# Minibinder design against an MPN domain-containing protein

The target was an MPN domain-containing protein from Planctomycetota.

Target sequence: MLKLEIPNDIFADMLAQARAEAPIECCGILAGSGGRVEKLYKIANAESRNDHFMMEPEQQFAAVKDIRSASLDMLAIYHSHPETPARPSAEDIRLALTPGVVYLIVSLHGSNGGLAVKGFQIEDGNVTEVPVEVLQK

Starting minibinder: MLFLLLQSFLSYSDKEFEKDVKKMIKKIAKAEDEEESDKLTKKLFKKIYEEYKKAKENPDENNEKKIDAFRSFQQLFNVPNLREFGRALKQ

Folding the sequences together gives this model.
């Protein structure tokens, strides 16, 4: 995937989730085609912690089923870092086992004390940044 | 890799739980259509998740390994074709 393209309204909704659930990590799935996101699946964090996340399995299952039914691709799995930078942790890297997706990190504690959103391709522990573009209508 | 991650989780669970899970997997492998497979697969994942929750409530060395095994296993739920998942579990 050359880049991840996110419509502004979906991006804003994802950020609203991250802000509303802080200091607990939020998570979810972005689906679409050709690297362009078309649908956001917000998924509850089953562990309710600020240092890692686990998608609630019934919601995760429902999202995967809906993506299949809609003939979309899973483009990204996202989670928030309420108090740390937009960089994958060792645990994030270890658990990056879903092939072909971008791992998107929404940090509420960026280098300027504000928002930072970054995408990563993670394969066999190797981390490569993927460009993330927010689309204006 | 799915079978290895599930086997890892089951290795930290008691024999009765493992027996029940294997029985459910056989039912998934025999499912006649996608709707039946999805229903059985959802039931299986709910059962495994309940076992994970019990481990979280009673932390010890074994249960911490079980928790970690579940986190890895869950990442493969993102595979979009659940009937192929059930058939792969049969092998």
């Amino acid at each position: 995937m050359l880049k991840l393209e996110i419509p502004n309204d979906i991006f804003a909704d994802m950020l609203a989730q991250a802000r509303a659930e802080a200091p607990i990590e939020c998570c979810g799935i972005l689906a679409g085609s050709g690297g362009r996101v078309e649908k956001l699946y917000k998924i509850a964090n089953a562990e309710s912690r600020n240092d890692h996340f686990m998608m609630e399995p019934e919601q995760q299952f429902a999202a995967v089923k809906d993506i299949r039914s809609a003939s979309l691709d899973m483009l990204a799995i996202y989670h928030s870092h309420p108090e740390t930078p937009a960089r994958p942790s060792a645990e994030d890297i270890r658990l990056a086992l879903t092939p072909g997706v971008v791992y998107l990190i929404v940090s509420l504690h960026g280098s300027n004390g504000g928002l930072a959103v970054k995408g990563f391709q993670i394969e066999d522990g190797n981390v490569t940044e993927v460009p993330v573009e927010v689309l204006q209508k | 890799m799915l079978f290895l991650l599930l086997q890892s989780f089951l290795s930290y669970s008691d024999k009765e739980f493992e027996k029940d899970v294997k029985k459910m997997i056989k039912k998934i492998a025999k499912a006649e259509d996608e709707e039946e497979s999805d229903k059985l697969t959802k039931k299986l994942f709910k059962k495994i998740y309940e076992e994970y929750k019990k481990a979280k409530e009673n932390p010890d060395e074994n249960n911490e390994k079980k928790i970690d095994a579940f986190r890895s296993f869950q990442q493969l739920f993102n595979v979009p074709n659940l009937r192929e998942f059930g058939r792969a579990l049969k092998q």

All structures and binding outcomes were computed from predicted complexes and their interfaces; none was measured.

## P80K

Binder P80, in helix 5, hydrogen-bonded through its backbone to target R68. With P80K, the predicted complex seemed more loosely bound, and the starting design remained the running best. The mutant could not be placed reliably on the target. Losing proline's rigidity, or adding positive charge near an arginine, may have unsettled this region.

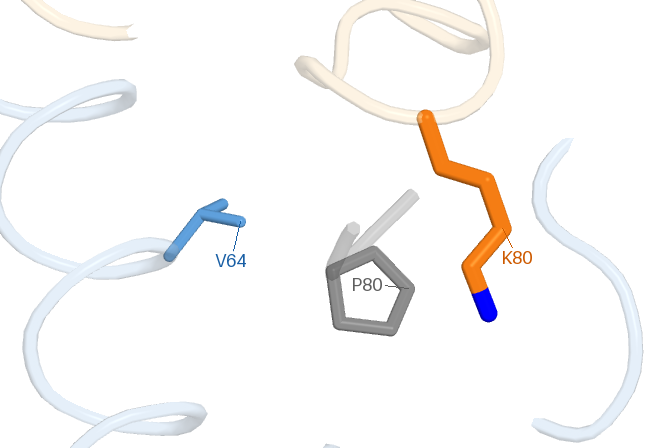
P80K laid onto the earlier pose near target V64, with the old side chain gray, the new one orange and the target blue. The close-ups each come from a single predicted structure, whose polar contacts are dashed; the text follows the consensus of the predictions, so the two can differ.

## F45I

Binder F45, in helix 3, rested against target F61. Checked in silico, F45I looked like an upgrade and became the running best. Isoleucine kept F61 and reached target P57, while binder D38 gained packing on target F61 and K65. Some packing on target M54 was lost, but the smaller, branched side chain probably let the helices sit together better.

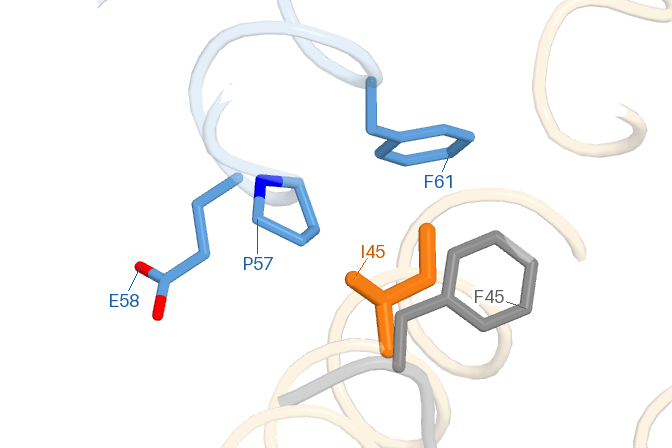
F45I with target P57, E58 and F61.

## K56E/D68K

Binder K56, in helix 3, grazed target E47, and D68, in helix 4, formed a salt bridge with target R94 while lying near target E91. The K56E/D68K mutant was predicted to bind far less strongly than the running best and was dropped. E56 hydrogen-bonded to target S48 but lay near E47, and K68 met R94. Both reversals brought like charges together, so either could have contributed.

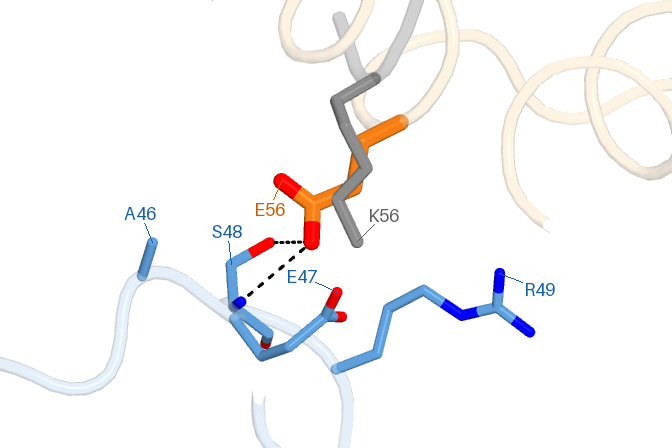
K56E with target A46, E47, S48 and R49.

## Y52F

Binder Y52, in helix 3, hydrogen-bonded to target E47 and packed against target M54. With Y52F, the modelled complex seemed just as tightly bound, and tyrosine was retained. Phenylalanine preserved the M54 contact without the hydrogen bond, suggesting that the hydroxyl added little.

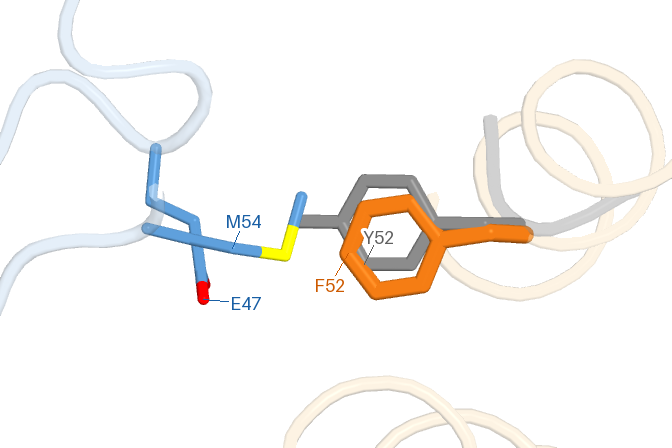
Y52F with target E47 and M54.

## D38W/Y49R

In helix 3, binder D38 lay against target F61 and K65 and paired with target R68, while Y49 covered target P57. In silico, D38W/Y49R looked like a major downgrade and was discarded. No dependable binding arrangement emerged. Replacing a salt-bridging acid with a bulky ring, or putting a charge over nonpolar P57, could each have disrupted the fit.

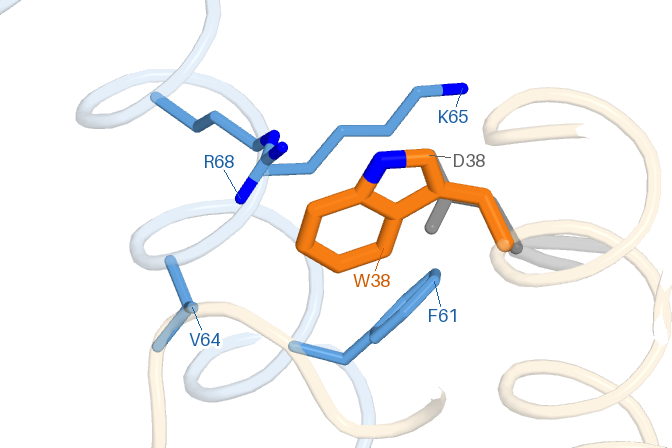
D38W with target F61, V64, K65 and R68.

## S8I/Q74M

Binder S8, in helix 1, had no lasting target contact. Q74, in helix 4, touched target P57 and hydrogen-bonded to target Q60 and the M55 backbone. The S8I/Q74M mutant was predicted to bind more strongly than the running best and replaced it.

Methionine kept the P57 packing and a backbone hydrogen bond to Q60, while I8 stayed off the interface. Binder Q75 gained a hydrogen bond to target T98 as binder N78 lost its bonds to T98 and Q60. A nonpolar side chain may have suited P57 better, although the changes were not tested separately.

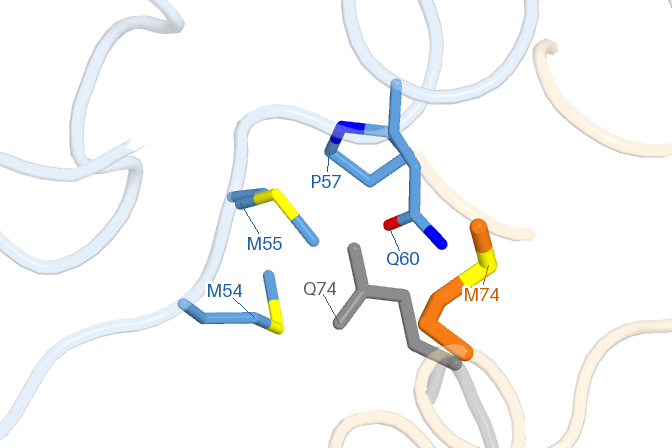
Q74M with target M54, M55, P57 and Q60.

## F70I/R71Y

In helix 4, binder F70 packed against target M54 and P57. R71 formed a salt bridge with target E47, hydrogen-bonded to target H52 and touched target M54 and L95. With F70I/R71Y, the predicted complex seemed much more loosely bound, so neither change was kept. The mutant's position on the target was uncertain. Losing the aromatic packing, the charge pair or both was a plausible cause.

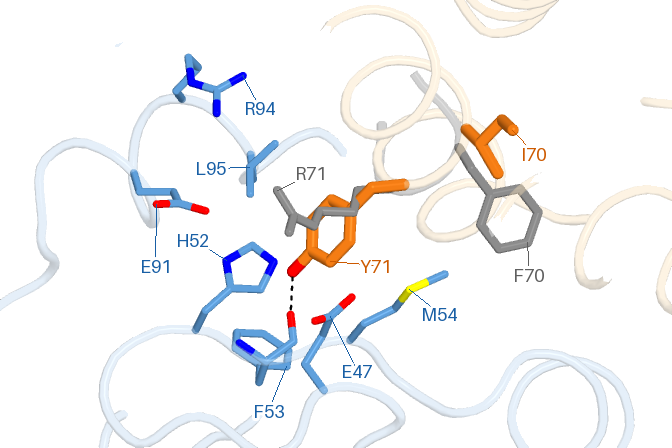
F70I/R71Y with target E47, H52, F53, M54, E91, R94 and L95.

## S72K

Binder S72, in helix 4, only brushed target L95 and L97. Checked computationally, S72K looked like an improvement and was carried forward. Lysine packed against both leucines, and its long hydrocarbon stem apparently outweighed the cost of a positive charge near target R94.

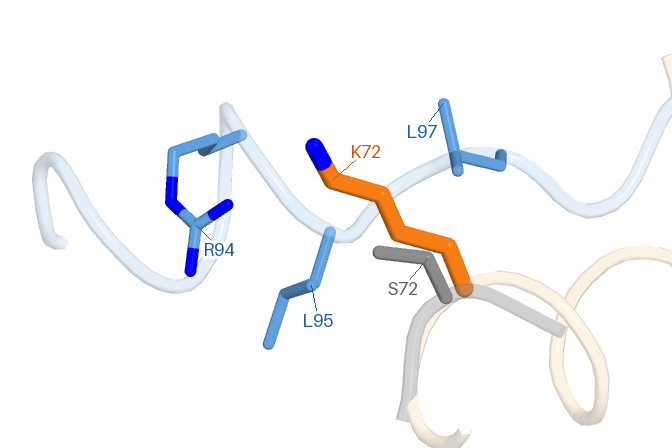
S72K with target R94, L95 and L97.

## D68Q/K72V

Binder D68 formed the salt bridge to target R94, and K72 lay across target L95 and L97. The D68Q/K72V mutant was expected to bind much less strongly than the running best and was set aside. Glutamine made no persistent contact, and valine reached only L97. Removing the salt bridge and shortening residue 72 may both have mattered.

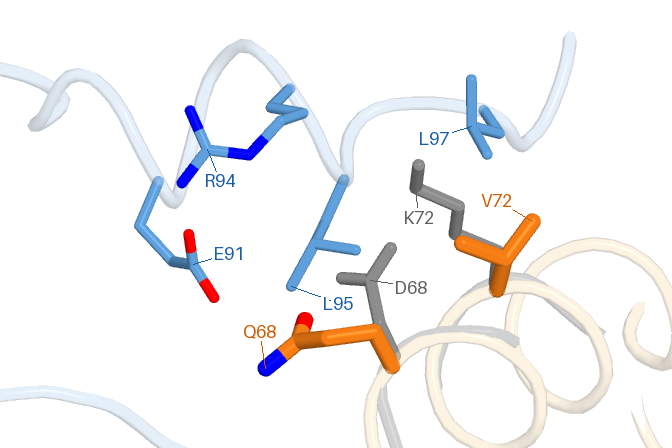
D68Q/K72V with target E91, R94, L95 and L97.

## V79F

Binder V79, in helix 5, made marginal contact with target F61. With V79F, the modelled complex seemed far more loosely bound, and valine stayed. Phenylalanine found no stable target contact, and packing was both gained and lost elsewhere. The ring may have displaced neighboring helices, but the contacts did not clearly explain so large a drop.

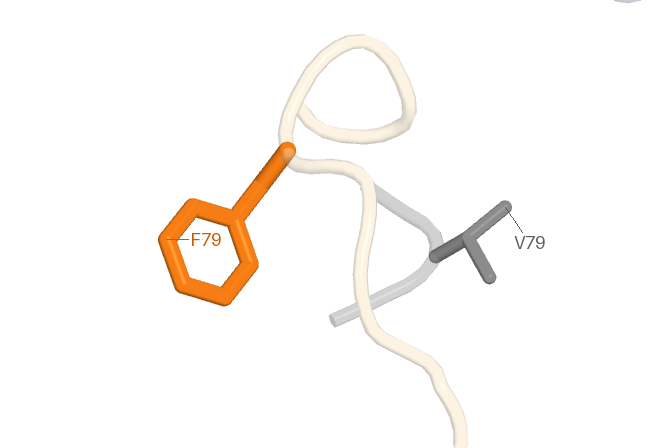
V79F with the old binder laid onto the new pose and no target residue close enough to draw.

## E34Q/E57K

In helix 3, binder E34 formed a salt bridge with target R68, whereas E57 had no consistent target contact. In silico, E34Q/E57K looked like a downgrade and was not kept. Q34 still touched R68 but lacked the charge to pair with it. This was the likelier cause, although K57, which stayed off the interface, could have acted indirectly.

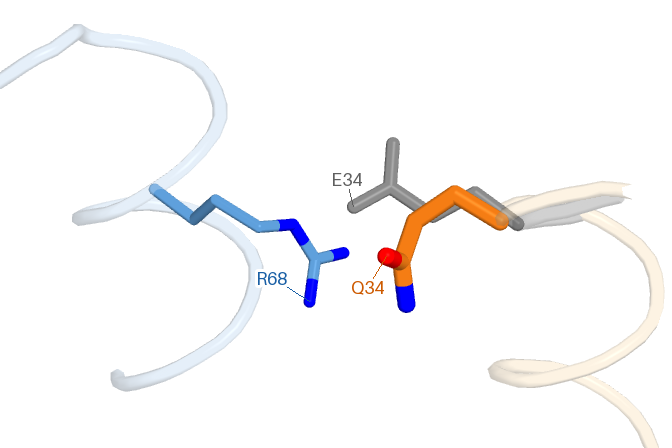
E34Q with target R68.

## K72R

Binder K72 packed against target L95 and L97, close to target R94. The K72R mutant was predicted to bind about as strongly as the running best, which kept its lysine. Arginine remained near R94 and touched L97 but not L95, while binder Q75 gained contact with L97. Either long side chain seemed able to serve here.

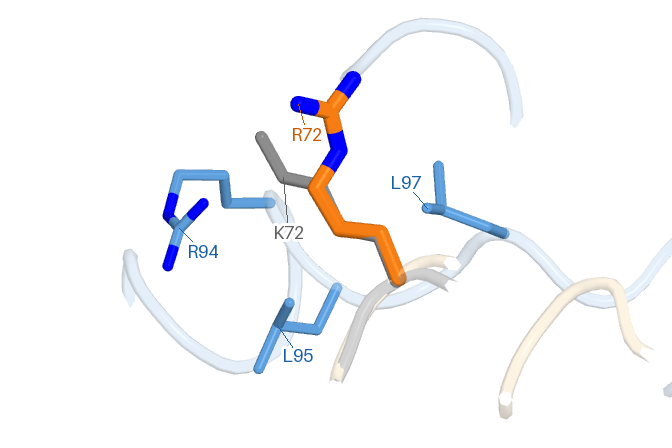
K72R with target R94, L95 and L97.

## K42E/N81S

Binder K42, in helix 3, leaned on target F61, and N81, in helix 5, had no regular target contact. With K42E/N81S, the predicted complex seemed more tightly bound, and this mutant became the running best. Glutamate kept the F61 contact and added a salt bridge to target K65, while S81 remained off the interface. The new charge pair probably helped, though its effect was not isolated.

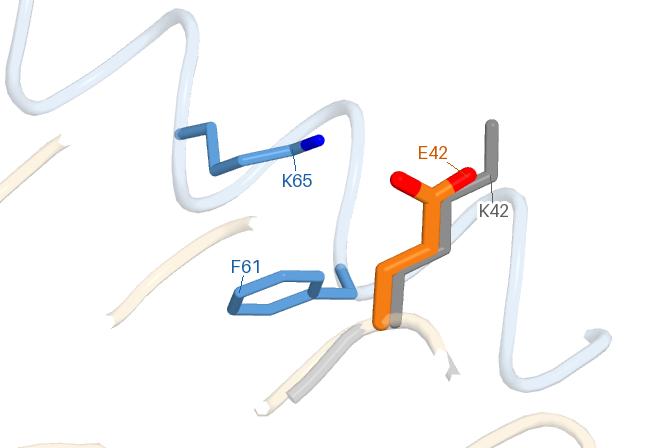
K42E with target F61 and K65.

## Q75N

Binder Q75, in helix 4, hydrogen-bonded to target T98 through both side chain and backbone. Checked in silico, Q75N looked like a step down and was dropped. Asparagine bonded to T98 only through its backbone and packed on target L95, which binder R71 and K72 no longer touched. The shorter amide apparently could not reproduce glutamine's reach.

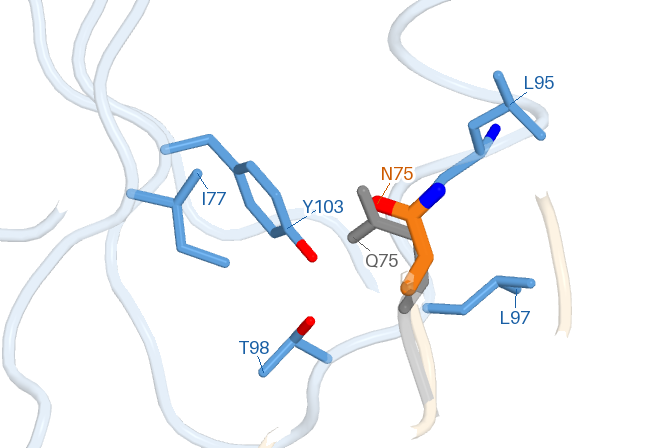
Q75N with target I77, L95, L97, T98 and Y103.

## I45V

Binder I45 nestled against target P57, E58 and F61. The I45V mutant was computed to bind about as strongly as the running best, and isoleucine was retained. Valine kept P57 and E58 but lost F61, suggesting that a compact, branched side chain mattered more here than touching the target's ring.

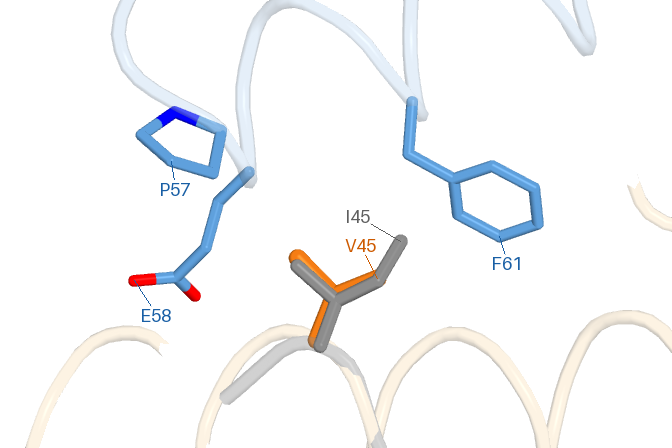
I45V with target P57, E58 and F61.

## D38Y

Binder D38 touched target F61 and K65 and formed a salt bridge with target R68. With D38Y, the modelled complex seemed much more loosely bound, and the change was discarded. Tyrosine packed against the same residues and hydrogen-bonded to R68, yet this apparently could not replace the charge pair. As in the tryptophan mutant, added bulk may also have interfered.

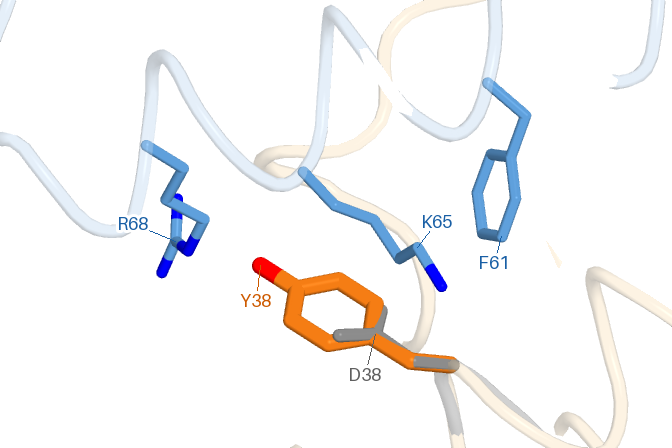
D38Y with target F61, K65 and R68.

## The best design and what the target favored

The best design combined S8I, K42E, F45I, S72K, Q74M and N81S. It was predicted to bind far better than the starting design, with a confidently modelled interface.

Final sequence: MLFLLLQIFLSYSDKEFEKDVKKMIKKIAKAEDEEESDKLTEKLIKKIYEEYKKAKENPDENNEKKIDAFRKFMQLFNVPSLREFGRALKQ

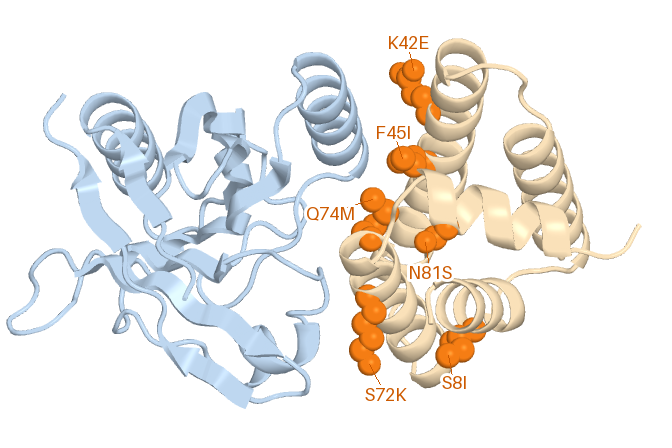
The final complex, with the target pale blue, the binder pale orange and side chains differing from the start as orange spheres.

Binder helices 3 and 4 carried most of the interface. The predictions favored acids at binder positions 34, 38 and 42, facing target K65 and R68, and at 68, facing target R94. Over target M54, P57 and F61, they favored nonpolar packing: isoleucine or valine at binder 45, tyrosine or phenylalanine at 52, and probably methionine at 74. Binder Y49, F70 and R71, the last paired with target E47, appeared worth keeping, although they were changed only in combinations. Lysine or arginine suited binder 72, beside target L95 and L97, and glutamine suited 75, where it reached target T98.

The predictions disfavored large aromatics at binder 38 and 79, a shorter amide at 75, lysine in place of P80, and mutants that broke existing salt bridges. A nearby like charge was tolerated at binder 72, where it came with added packing.